# Designing a minibinder against an Alkalibacillus SLAP domain-containing protein

Target sequence (possibly one domain of the protein): MQKLVYERNWENNLAEKDRNYIEEIFDNLSFDHSRKVDFTYLWQAINHRDDLLVTAIVHNLSGEDVLFNETVVEYVGVAKNQFSLPVTLNAHTSMPWTFIFPSYKSAEKVSELVAPELE

Starting binder, 90 residues: MEEVKEFLKELVKLIKSGNFTIDSFNEFFNENKITIEFEEGKPSPSDFYAEILKAKDEEDLLDIVGGFAESVFGEEGLELYEEVMEELEQ

This is the structural model for those sequences.
Amino acid sequence: MQKLVYERNWENNLAEKDRNYIEEIFDNLSFDHSRKVDFTYLWQAINHRDDLLVTAIVHNLSGEDVLFNETVVEYVGVAKNQFSLPVTLNAHTSMPWTFIFPSYKSAEKVSELVAPELE
Amino acid sequence: MEEVKEFLKELVKLIKSGNFTIDSFNEFFNENKITIEFEEGKPSPSDFYAEILKAKDEEDLLDIVGGFAESVFGEEGLELYEEVMEELEQ
């Protein structure tokens, strides 16, 4: 059974309405079991530096722990970058996270993230 | 907005003192109960945390705080941040 967890420090900054939204989304998900790692888009923002911030639930759908270490994540057709997450994502565990893509001014909403190296 | 100015002032003091860590930031944020209304497309507190994690130095952290103030509280928030920076410049 897939389990939703929050990184401790990320959770400390999470507004109640955003937590409710995330949990509602997660409770209604169906997973593509052909994938080791998958993403569910939540929201995006542009900060004062014109960075694109994309927040998504990261799913480890596999039976092994997954670590993001300089791992390519692509907001499909819009941007890609390398990310190192501060925690290991345990087997069958989902966790929200915010991915920052620098120097983008587009507000285009694609709603799809991939980690090609972890497929 | 006096609550917001005091929030920003204490955060900037924390950063400039050299005591800023992820743990001290989390403690600060939880202890300083400001009700923040978010606008779609603007950074949230969760987005702010993500920016803080990528900060390179004190100058970067201070810039992120200024950007957050403007994103959450608008032009008035940025003005308060600038006042705070000026007041703490010794």
């Amino acid at each position: 059974m897939q389990k939703l967890v929050y990184e401790r420090n990320w959770e400390n900054n999470l507004a109640e309405k955003d937590r409710n939204y995330i949990e509602e989304i997660f409770d209604n998900l169906s997973f593509d079991h052909s994938r080791k790692v998958d993403f569910t888009y939540l929201w995006q923002a542009i900060n004062h530096r014109d960075d694109l911030l994309v927040t998504a639930i990261v799913h480890n759908l596999s039976g092994e722990d997954v670590l993001f270490n300089e791992t390519v994540v692509e907001y499909v057709g819009v941007a890609k970058n390398q990310f190192s997450l501060p925690v290991t994502l345990n087997a069958h565990t989902s966790m929200p996270w915010t991915f920052i893509f620098p120097s983008y001014k587009s507000a285009e909403k694609v709603s799809e993230l991939v980690a090609p190296e972890l497929e | 907005m006096e609550e917001v100015k005091e929030f920003l002032k204490e955060l900037v003091k924390l950063i400039k003192s050299g005591n800023f860590t992820i743990d001290s930031f989390n403690e600060f944020f939880n202890e300083n109960k400001i009700t923040i209304e978010f606008e779609e497309g603007k950074p949230s507190p969760s987005d702010f945390y993500a920016e803080i994690l990528k900060a390179k130095d004190e100058e970067d952290l201070l810039d992120i705080v200024g950007g957050f103030a403007e994103s959450v509280f608008g032009e008035e928030g940025l003005e308060l941040y600038e006042e705070v920076m000026e007041e703490l410049e010794q």

The binder's helix 3 lies across the target's W10, L53, W97, T98 and I100. Helix 2 meets an asparagine-rich target helix, and helix 4 faces the target loop carrying H48 and R49.

All structures and binding effects here come from computation, not experiment. Each step makes replacements in the parent sequence, the best binder so far, and is judged against it.

## Step 1: S46V

Problem: S46, in helix 3, touches the target's W10. What does valine do here?

Solution: Predicted affinity is higher, and S46V is kept. Valine reaches the target's N13 and L14 as well as W10, and its branched hydrocarbon probably suits this partly nonpolar patch better than a hydroxyl.

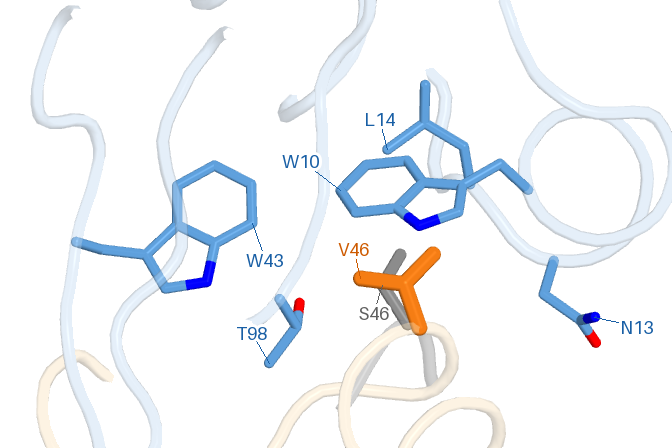
S46V beside target W10, N13 and L14, with the old side chain gray, the new one orange and target residues blue. Dashes in these pictures mark polar contacts in a single prediction; only those that persist from model to model count as bonds in the text.

## Step 2: L53Y, K54Y

Problem: In helix 3, binder L53 rests against target W97, and K54 grazes target I100. How do two tyrosines compare?

Solution: Predicted binding is stronger, and both are carried forward. Y53 touches the target's P86 and W97. Y54 lies against F83, W97 and I100, hydrogen-bonding to W97 and the S84 backbone. The pair likely helps by covering nonpolar surface while supplying polar groups at its edge.

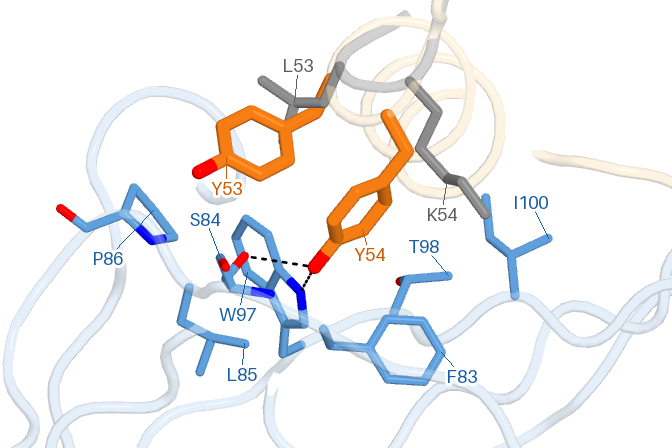
L53Y and K54Y with target F83, S84, P86, W97 and I100.

## Step 3: I22L, D47L, A50R

Problem: I22 in helix 2 touches target N9, while D47 and A50 in helix 3 touch target L53 and T98. What follows from replacing all three?

Solution: The result is a large predicted loss, with no reliable binding pose. Arginine may be too bulky for position 50, but its effect is not isolated.

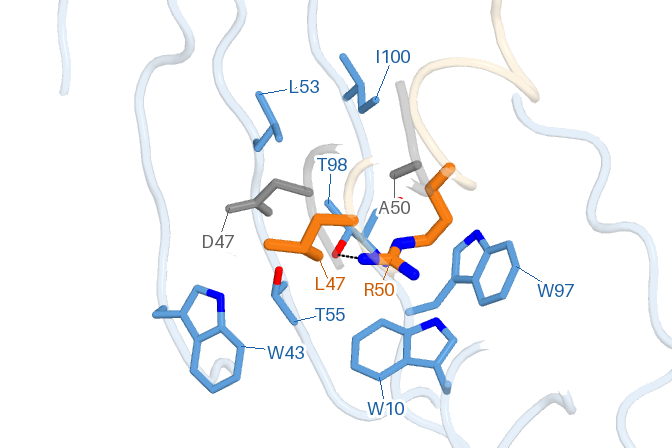
D47L and A50R near target L53, W97 and T98.

## Step 4: K42I

Problem: The loop residue K42 skims target A45. Does isoleucine change anything?

Solution: The replacement is predicted to be neutral and is not kept. Isoleucine is just as peripheral, which probably explains the indifference.

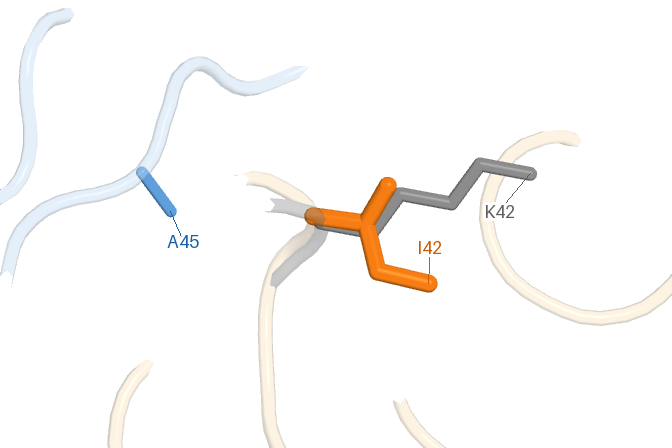
K42I beside target A45.

## Step 5: P45R, Y53F, D63E

Problem: P45 touches target N13, and Y53 touches P86 and W97. D63, in helix 4, hydrogen-bonds to target H48 and forms a salt bridge with R49. How does this trio fare?

Solution: Predicted binding is far weaker, and the binder cannot be placed with confidence. The added charge, missing hydroxyl and longer acid cannot be judged separately.

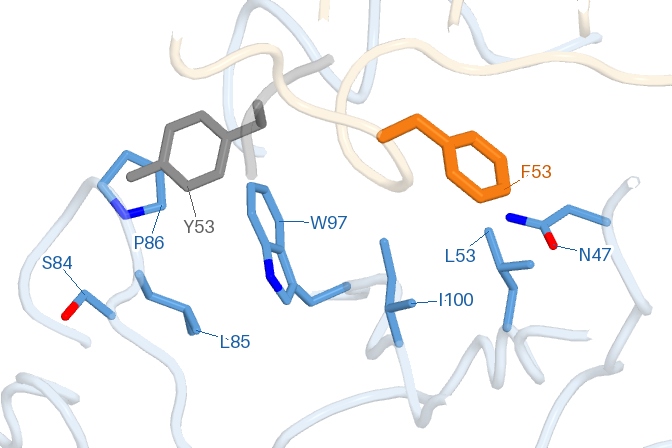
Y53F, overlaid on the parent's pose, near target P86 and W97.

## Step 6: N26E, E51D, Y53R

Problem: N26 in helix 2 hydrogen-bonds to target N9. E51 in helix 3 bonds to target N47 and R49, and Y53 covers P86 and W97. What happens with these charged replacements?

Solution: Predicted affinity is much lower, with no trustworthy pose. Losing the ring against W97 is one possible cause among several.

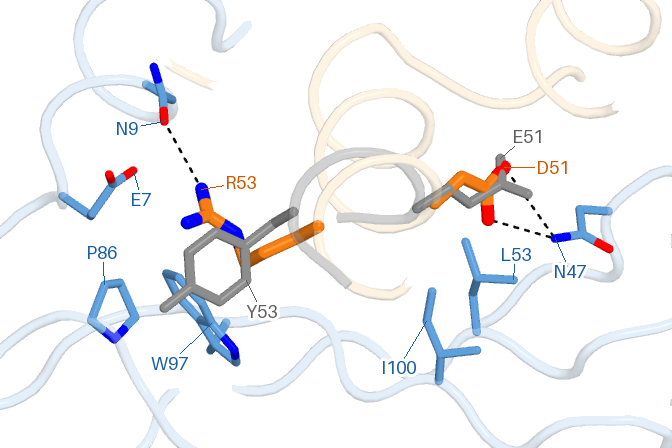
E51D and Y53R with target N47, P86 and W97.

## Step 7: N26R, E51D, Y54W

Problem: N26 bonds to target N9, E51 to N47 and R49, and Y54 to S84 and W97. What do arginine, aspartate and tryptophan bring?

Solution: Together they are predicted to be strongly deleterious. R26 approaches the target's R8, and binder D51 approaches the target's own D51, pairing like charges at both sites. W54 retains only the target I100 contact. Repulsion and lost hydrogen bonds may both contribute.

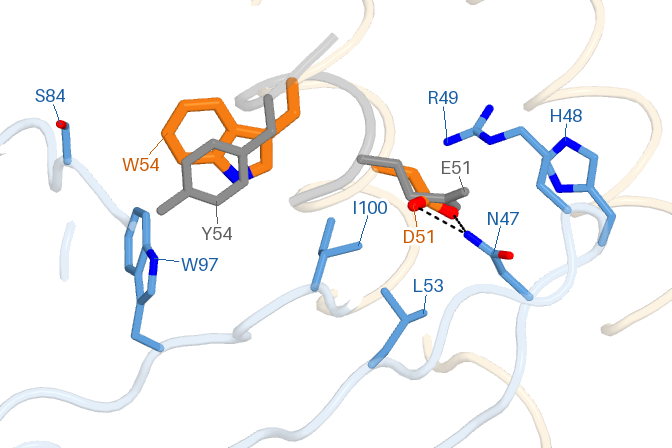
Y54W and E51D near target N47, R49, S84, W97 and I100.

## Step 8: A50V

Problem: A50 touches target T98. What is the effect of a slightly larger side chain?

Solution: Predicted affinity is essentially unchanged, so the parent sequence stands. Valine adds contacts with target W97 and I100, but Y54 loses I100, perhaps cancelling the benefit.

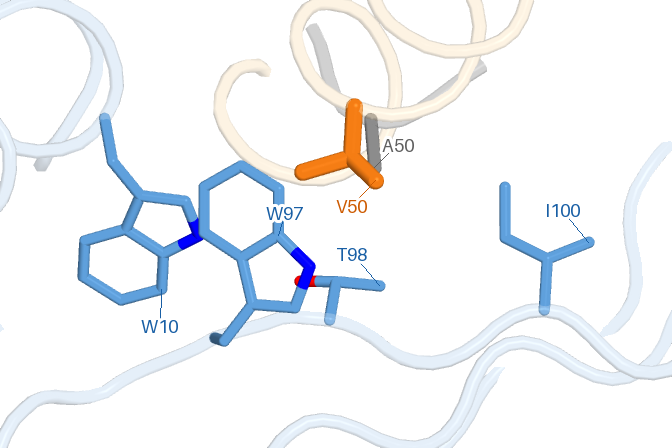
A50V among target W97, T98 and I100.

## Step 9: P43L, P45L, A50V

Problem: The loop residue P43 touches target I46 and N47, P45 touches N13, and A50 touches T98. How do two leucines combine with the valine?

Solution: The combination brings a predicted gain and becomes the parent sequence. L43 meets target N47, L45 meets N13, and V50 spans W97, T98 and I100. Since A50V alone makes no difference, the proline replacements probably matter, perhaps by freeing the backbone around the start of helix 3.

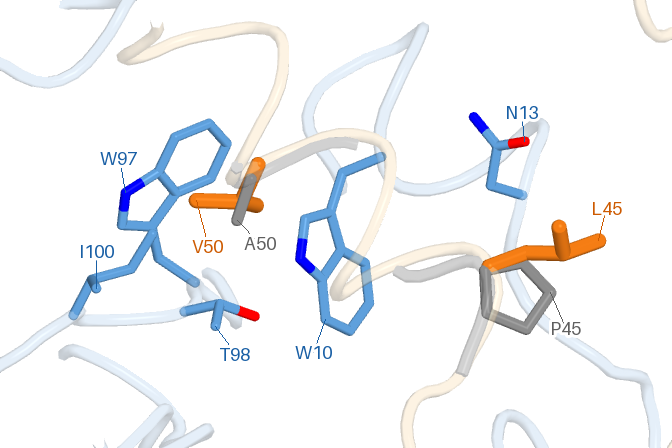
A50V and P45L with target N13, W97, T98 and I100.

## Step 10: G41H, E51A, I64V

Problem: G41, in the loop, has no lasting target contact. E51 hydrogen-bonds to target N47 and touches L53, and I64 in helix 4 brushes H48 and R49. What do these replacements do?

Solution: Predicted binding is much weaker. H41 and V64 stay marginal, while A51 gives up both of glutamate's contacts. That is a plausible cause, though removing glycine could also strain the loop.

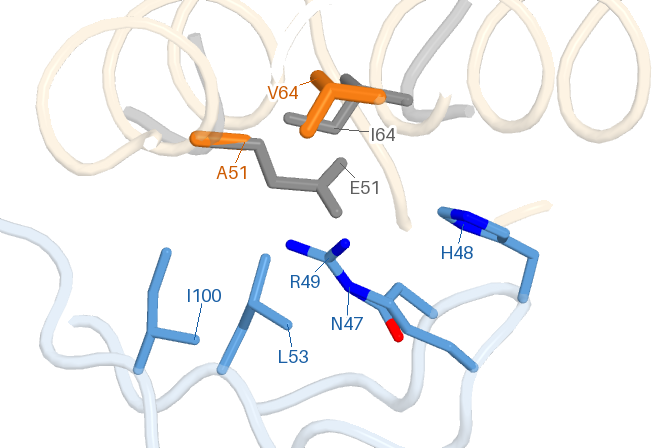
E51A and I64V near target N47, H48, R49 and L53.

## Step 11: L43T

Problem: L43 lies against target N47. How does threonine compare?

Solution: Predicted affinity is lower. T43 makes no consistent contact, suggesting that this shorter, more polar side chain cannot cover the surface leucine does.

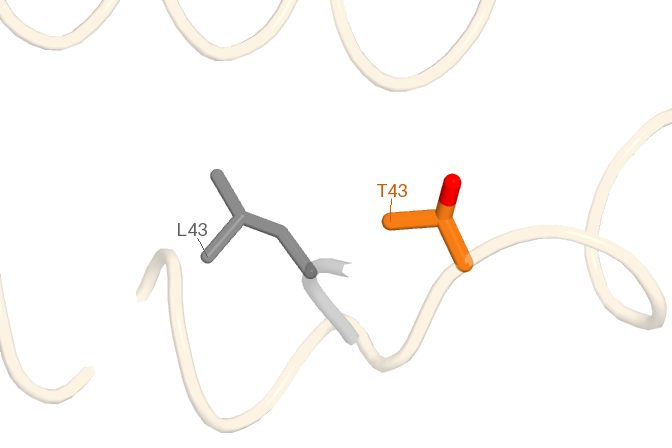
L43T, with the parent overlaid on the variant's pose and no target residue close enough to draw.

## Step 12: Y49H, Y54W, D60N

Problem: Y49 in helix 3 hydrogen-bonds to target E7 and touches N9, W10 and W97. Y54 bonds to S84 and W97, and D60 in helix 4 pairs with R49. What comes of swapping each for a related residue?

Solution: A large predicted loss follows. H49 contacts only target N9, W54 only F83, and uncharged N60 loses the salt bridge. Each sheds interactions, so the cost may be shared.

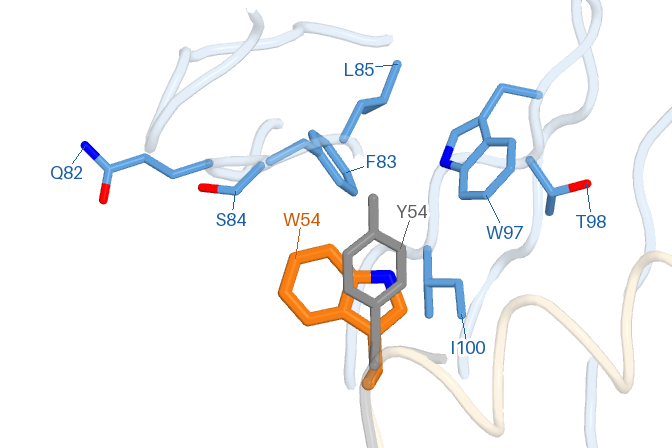
Y54W near target F83, S84 and W97.

## Step 13: N26S, F29M, N30H

Problem: N26 hydrogen-bonds to target N9 and N13, while F29 and N30 lightly touch N13 and N12, respectively. What does remodelling this part of helix 2 do?

Solution: It is predicted to be beneficial, and all three replacements are kept. S26 bonds to target N9 and, through its backbone, N12. M29 and H30 remain peripheral, and Y49 gains contact with N13. Serine may let the helices fit more closely, but no replacement is tested alone.

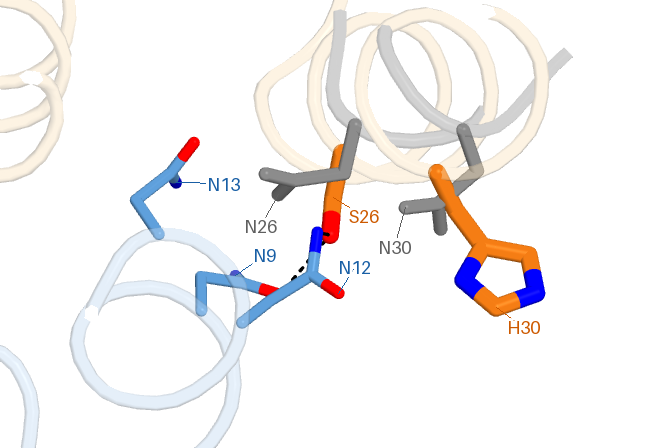
N26S and N30H facing target N9, N12 and N13.

## Step 14: G67A

Problem: G67, in helix 4, just reaches target H48. What does one methyl group change?

Solution: Predicted affinity is far lower. Alanine presses against H48, and the hydrogen bond from the binder's D63 backbone to H48 disappears. Glycine probably leaves room that the histidine needs.

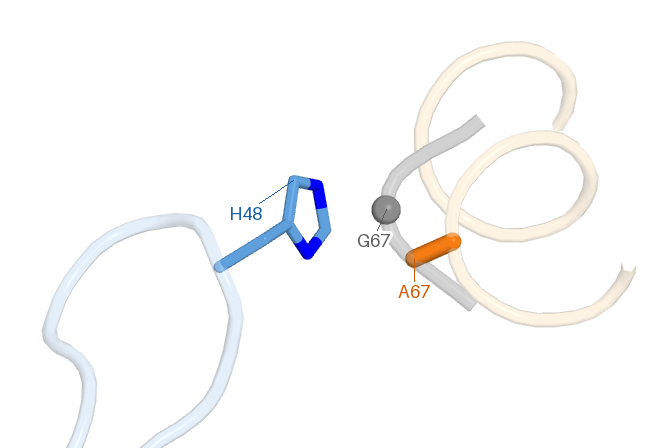
G67A beside target H48.

## Step 15: V50Q

Problem: V50 sits against target W97, T98 and I100. How does glutamine fare there?

Solution: Predicted binding is weaker. Q50 gains a hydrogen bond to target W10 but leaves I100, and Y54 shifts from S84 and W97 toward T98 and I100. The longer, polar side chain seems to disturb its neighbours.

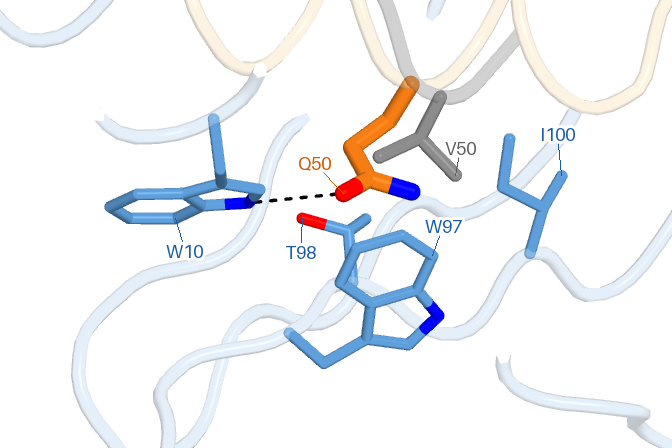
V50Q among target W10, W97, T98 and I100.

## Step 16: V50Y

Problem: What if V50, beside target W97, T98 and I100, becomes aromatic?

Solution: The replacement is predicted to be strongly deleterious. Y50 trades target I100 for W10, while Y54 loses its packing against W97 and E51 leaves target L53. The ring is probably too large for this space.

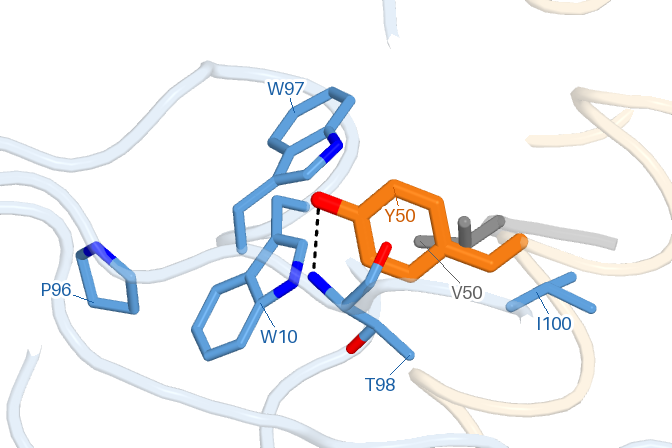
V50Y among target W10, W97, T98 and I100.

## Step 17: T35V, F38S, I64V

Problem: In the loop, T35 touches target A15, and F38 touches W43 while its backbone bonds to D18. I64 skims target H48 and R49. How much do these replacements matter?

Solution: Predicted affinity hardly moves, and the parent sequence stays. The A15 and W43 contacts vanish, S38 hydrogen-bonds to D18, and V64 remains marginal. These positions seem tolerant, unless their effects offset one another.

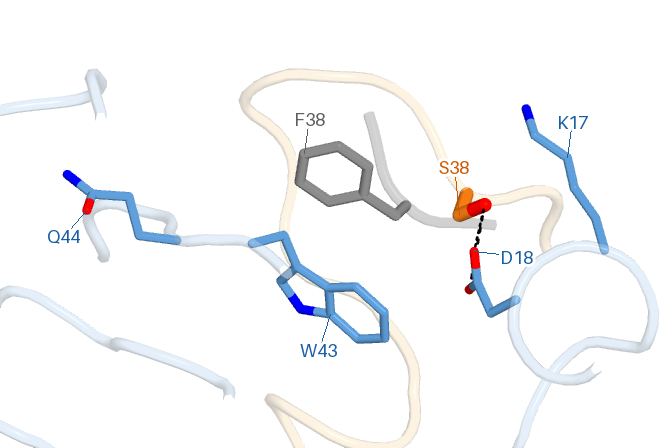
F38S near target D18 and W43.

## Step 18: E40Q, Y49R, D63E

Problem: E40, in the loop, has no stable target contact. Y49 bonds to target E7 and touches N9, W10, N13 and W97, while D63 bonds to H48 and R49. What is the combined effect?

Solution: Predicted binding is far weaker. Q40 only grazes target W43. R49 of the binder forms a salt bridge with E7 but leaves N13 and W97, and E63 loses aspartate's hydrogen bonds and salt bridge. The new charge pair apparently cannot compensate.

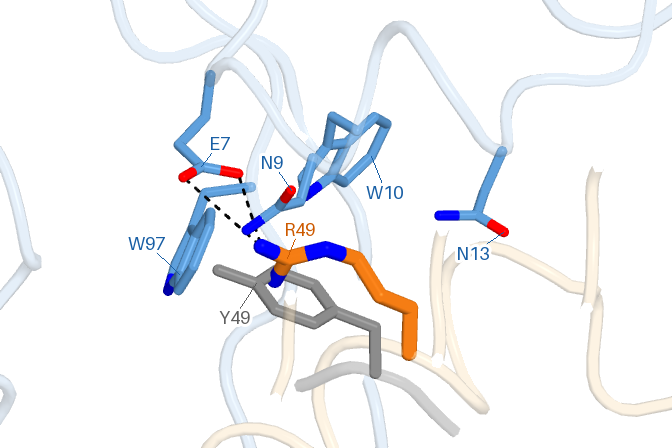
Y49R with target E7, N9, W10, N13 and W97.

## Step 19: V46T, V50W, I64L

Problem: V46 touches target W10, N13 and L14, V50 touches W97, T98 and I100, and I64 brushes H48 and R49. What do threonine, tryptophan and leucine do?

Solution: They give a large predicted loss. T46 leaves target N13, W50 trades I100 for W10, and L64 meets R49. Crowding at position 50 would fit step 16, although the other replacements may contribute.

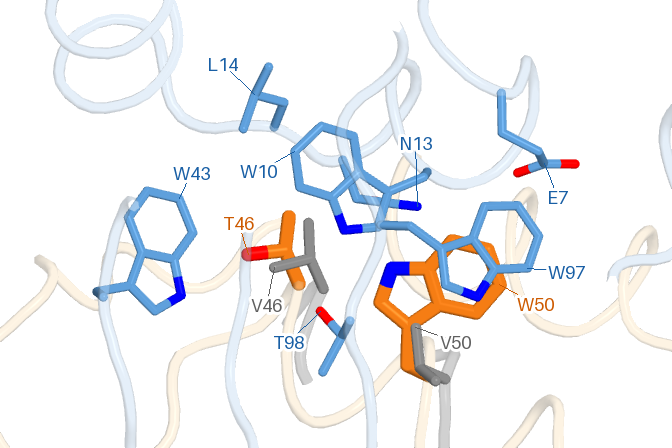
V50W and V46T near target W10, L14, W97 and T98.

## The resulting design

The best design comes from step 13 and carries N26S, F29M, N30H, P43L, P45L, S46V, A50V, L53Y and K54Y. Its predicted binding is far stronger than the starting binder's, and its interface is modelled with confidence.

Final sequence: MEEVKEFLKELVKLIKSGNFTIDSFSEFMHENKITIEFEEGKLSLVDFYVEIYYAKDEEDLLDIVGGFAESVFGEEGLELYEEVMEELEQ

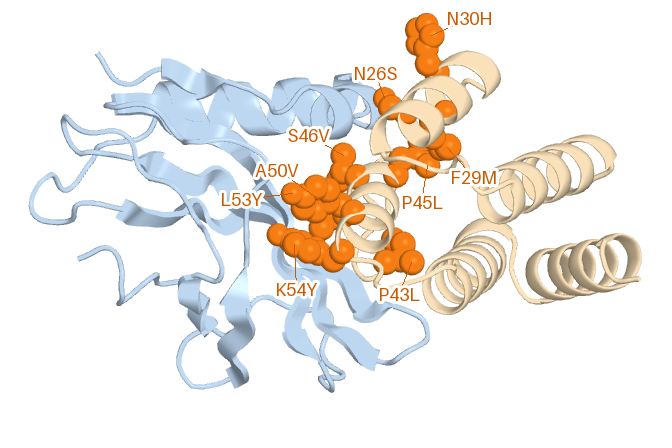
The final complex, with the target pale blue, the binder pale orange and side chains that differ from the start as orange spheres.

## What this target wants

The predictions favor a helix 3 with compact nonpolar residues at its centre: valine at 46 against target W10 and L14, and alanine or valine at 50 beside T98. Around them, they favor tyrosines at 49, 53 and 54, which cover target W97 and its surroundings, with Y49 bonding to E7 and Y54 to S84 and W97. Leucine is preferred to threonine at 43.

At the polar edges, the favored design has S26 facing the target's asparagines, E51 bonding to N47, and D60 and D63 pairing with R49. Support for these residues and the tyrosines comes from combined replacements, so their individual roles are less certain.

The predictions argue most directly against long or bulky side chains at 50 and against even a methyl group at 67, where glycine accommodates target H48. More tentatively, they disfavor tryptophan at 54, glutamate at 63, and like charges near the target's R8 or D51.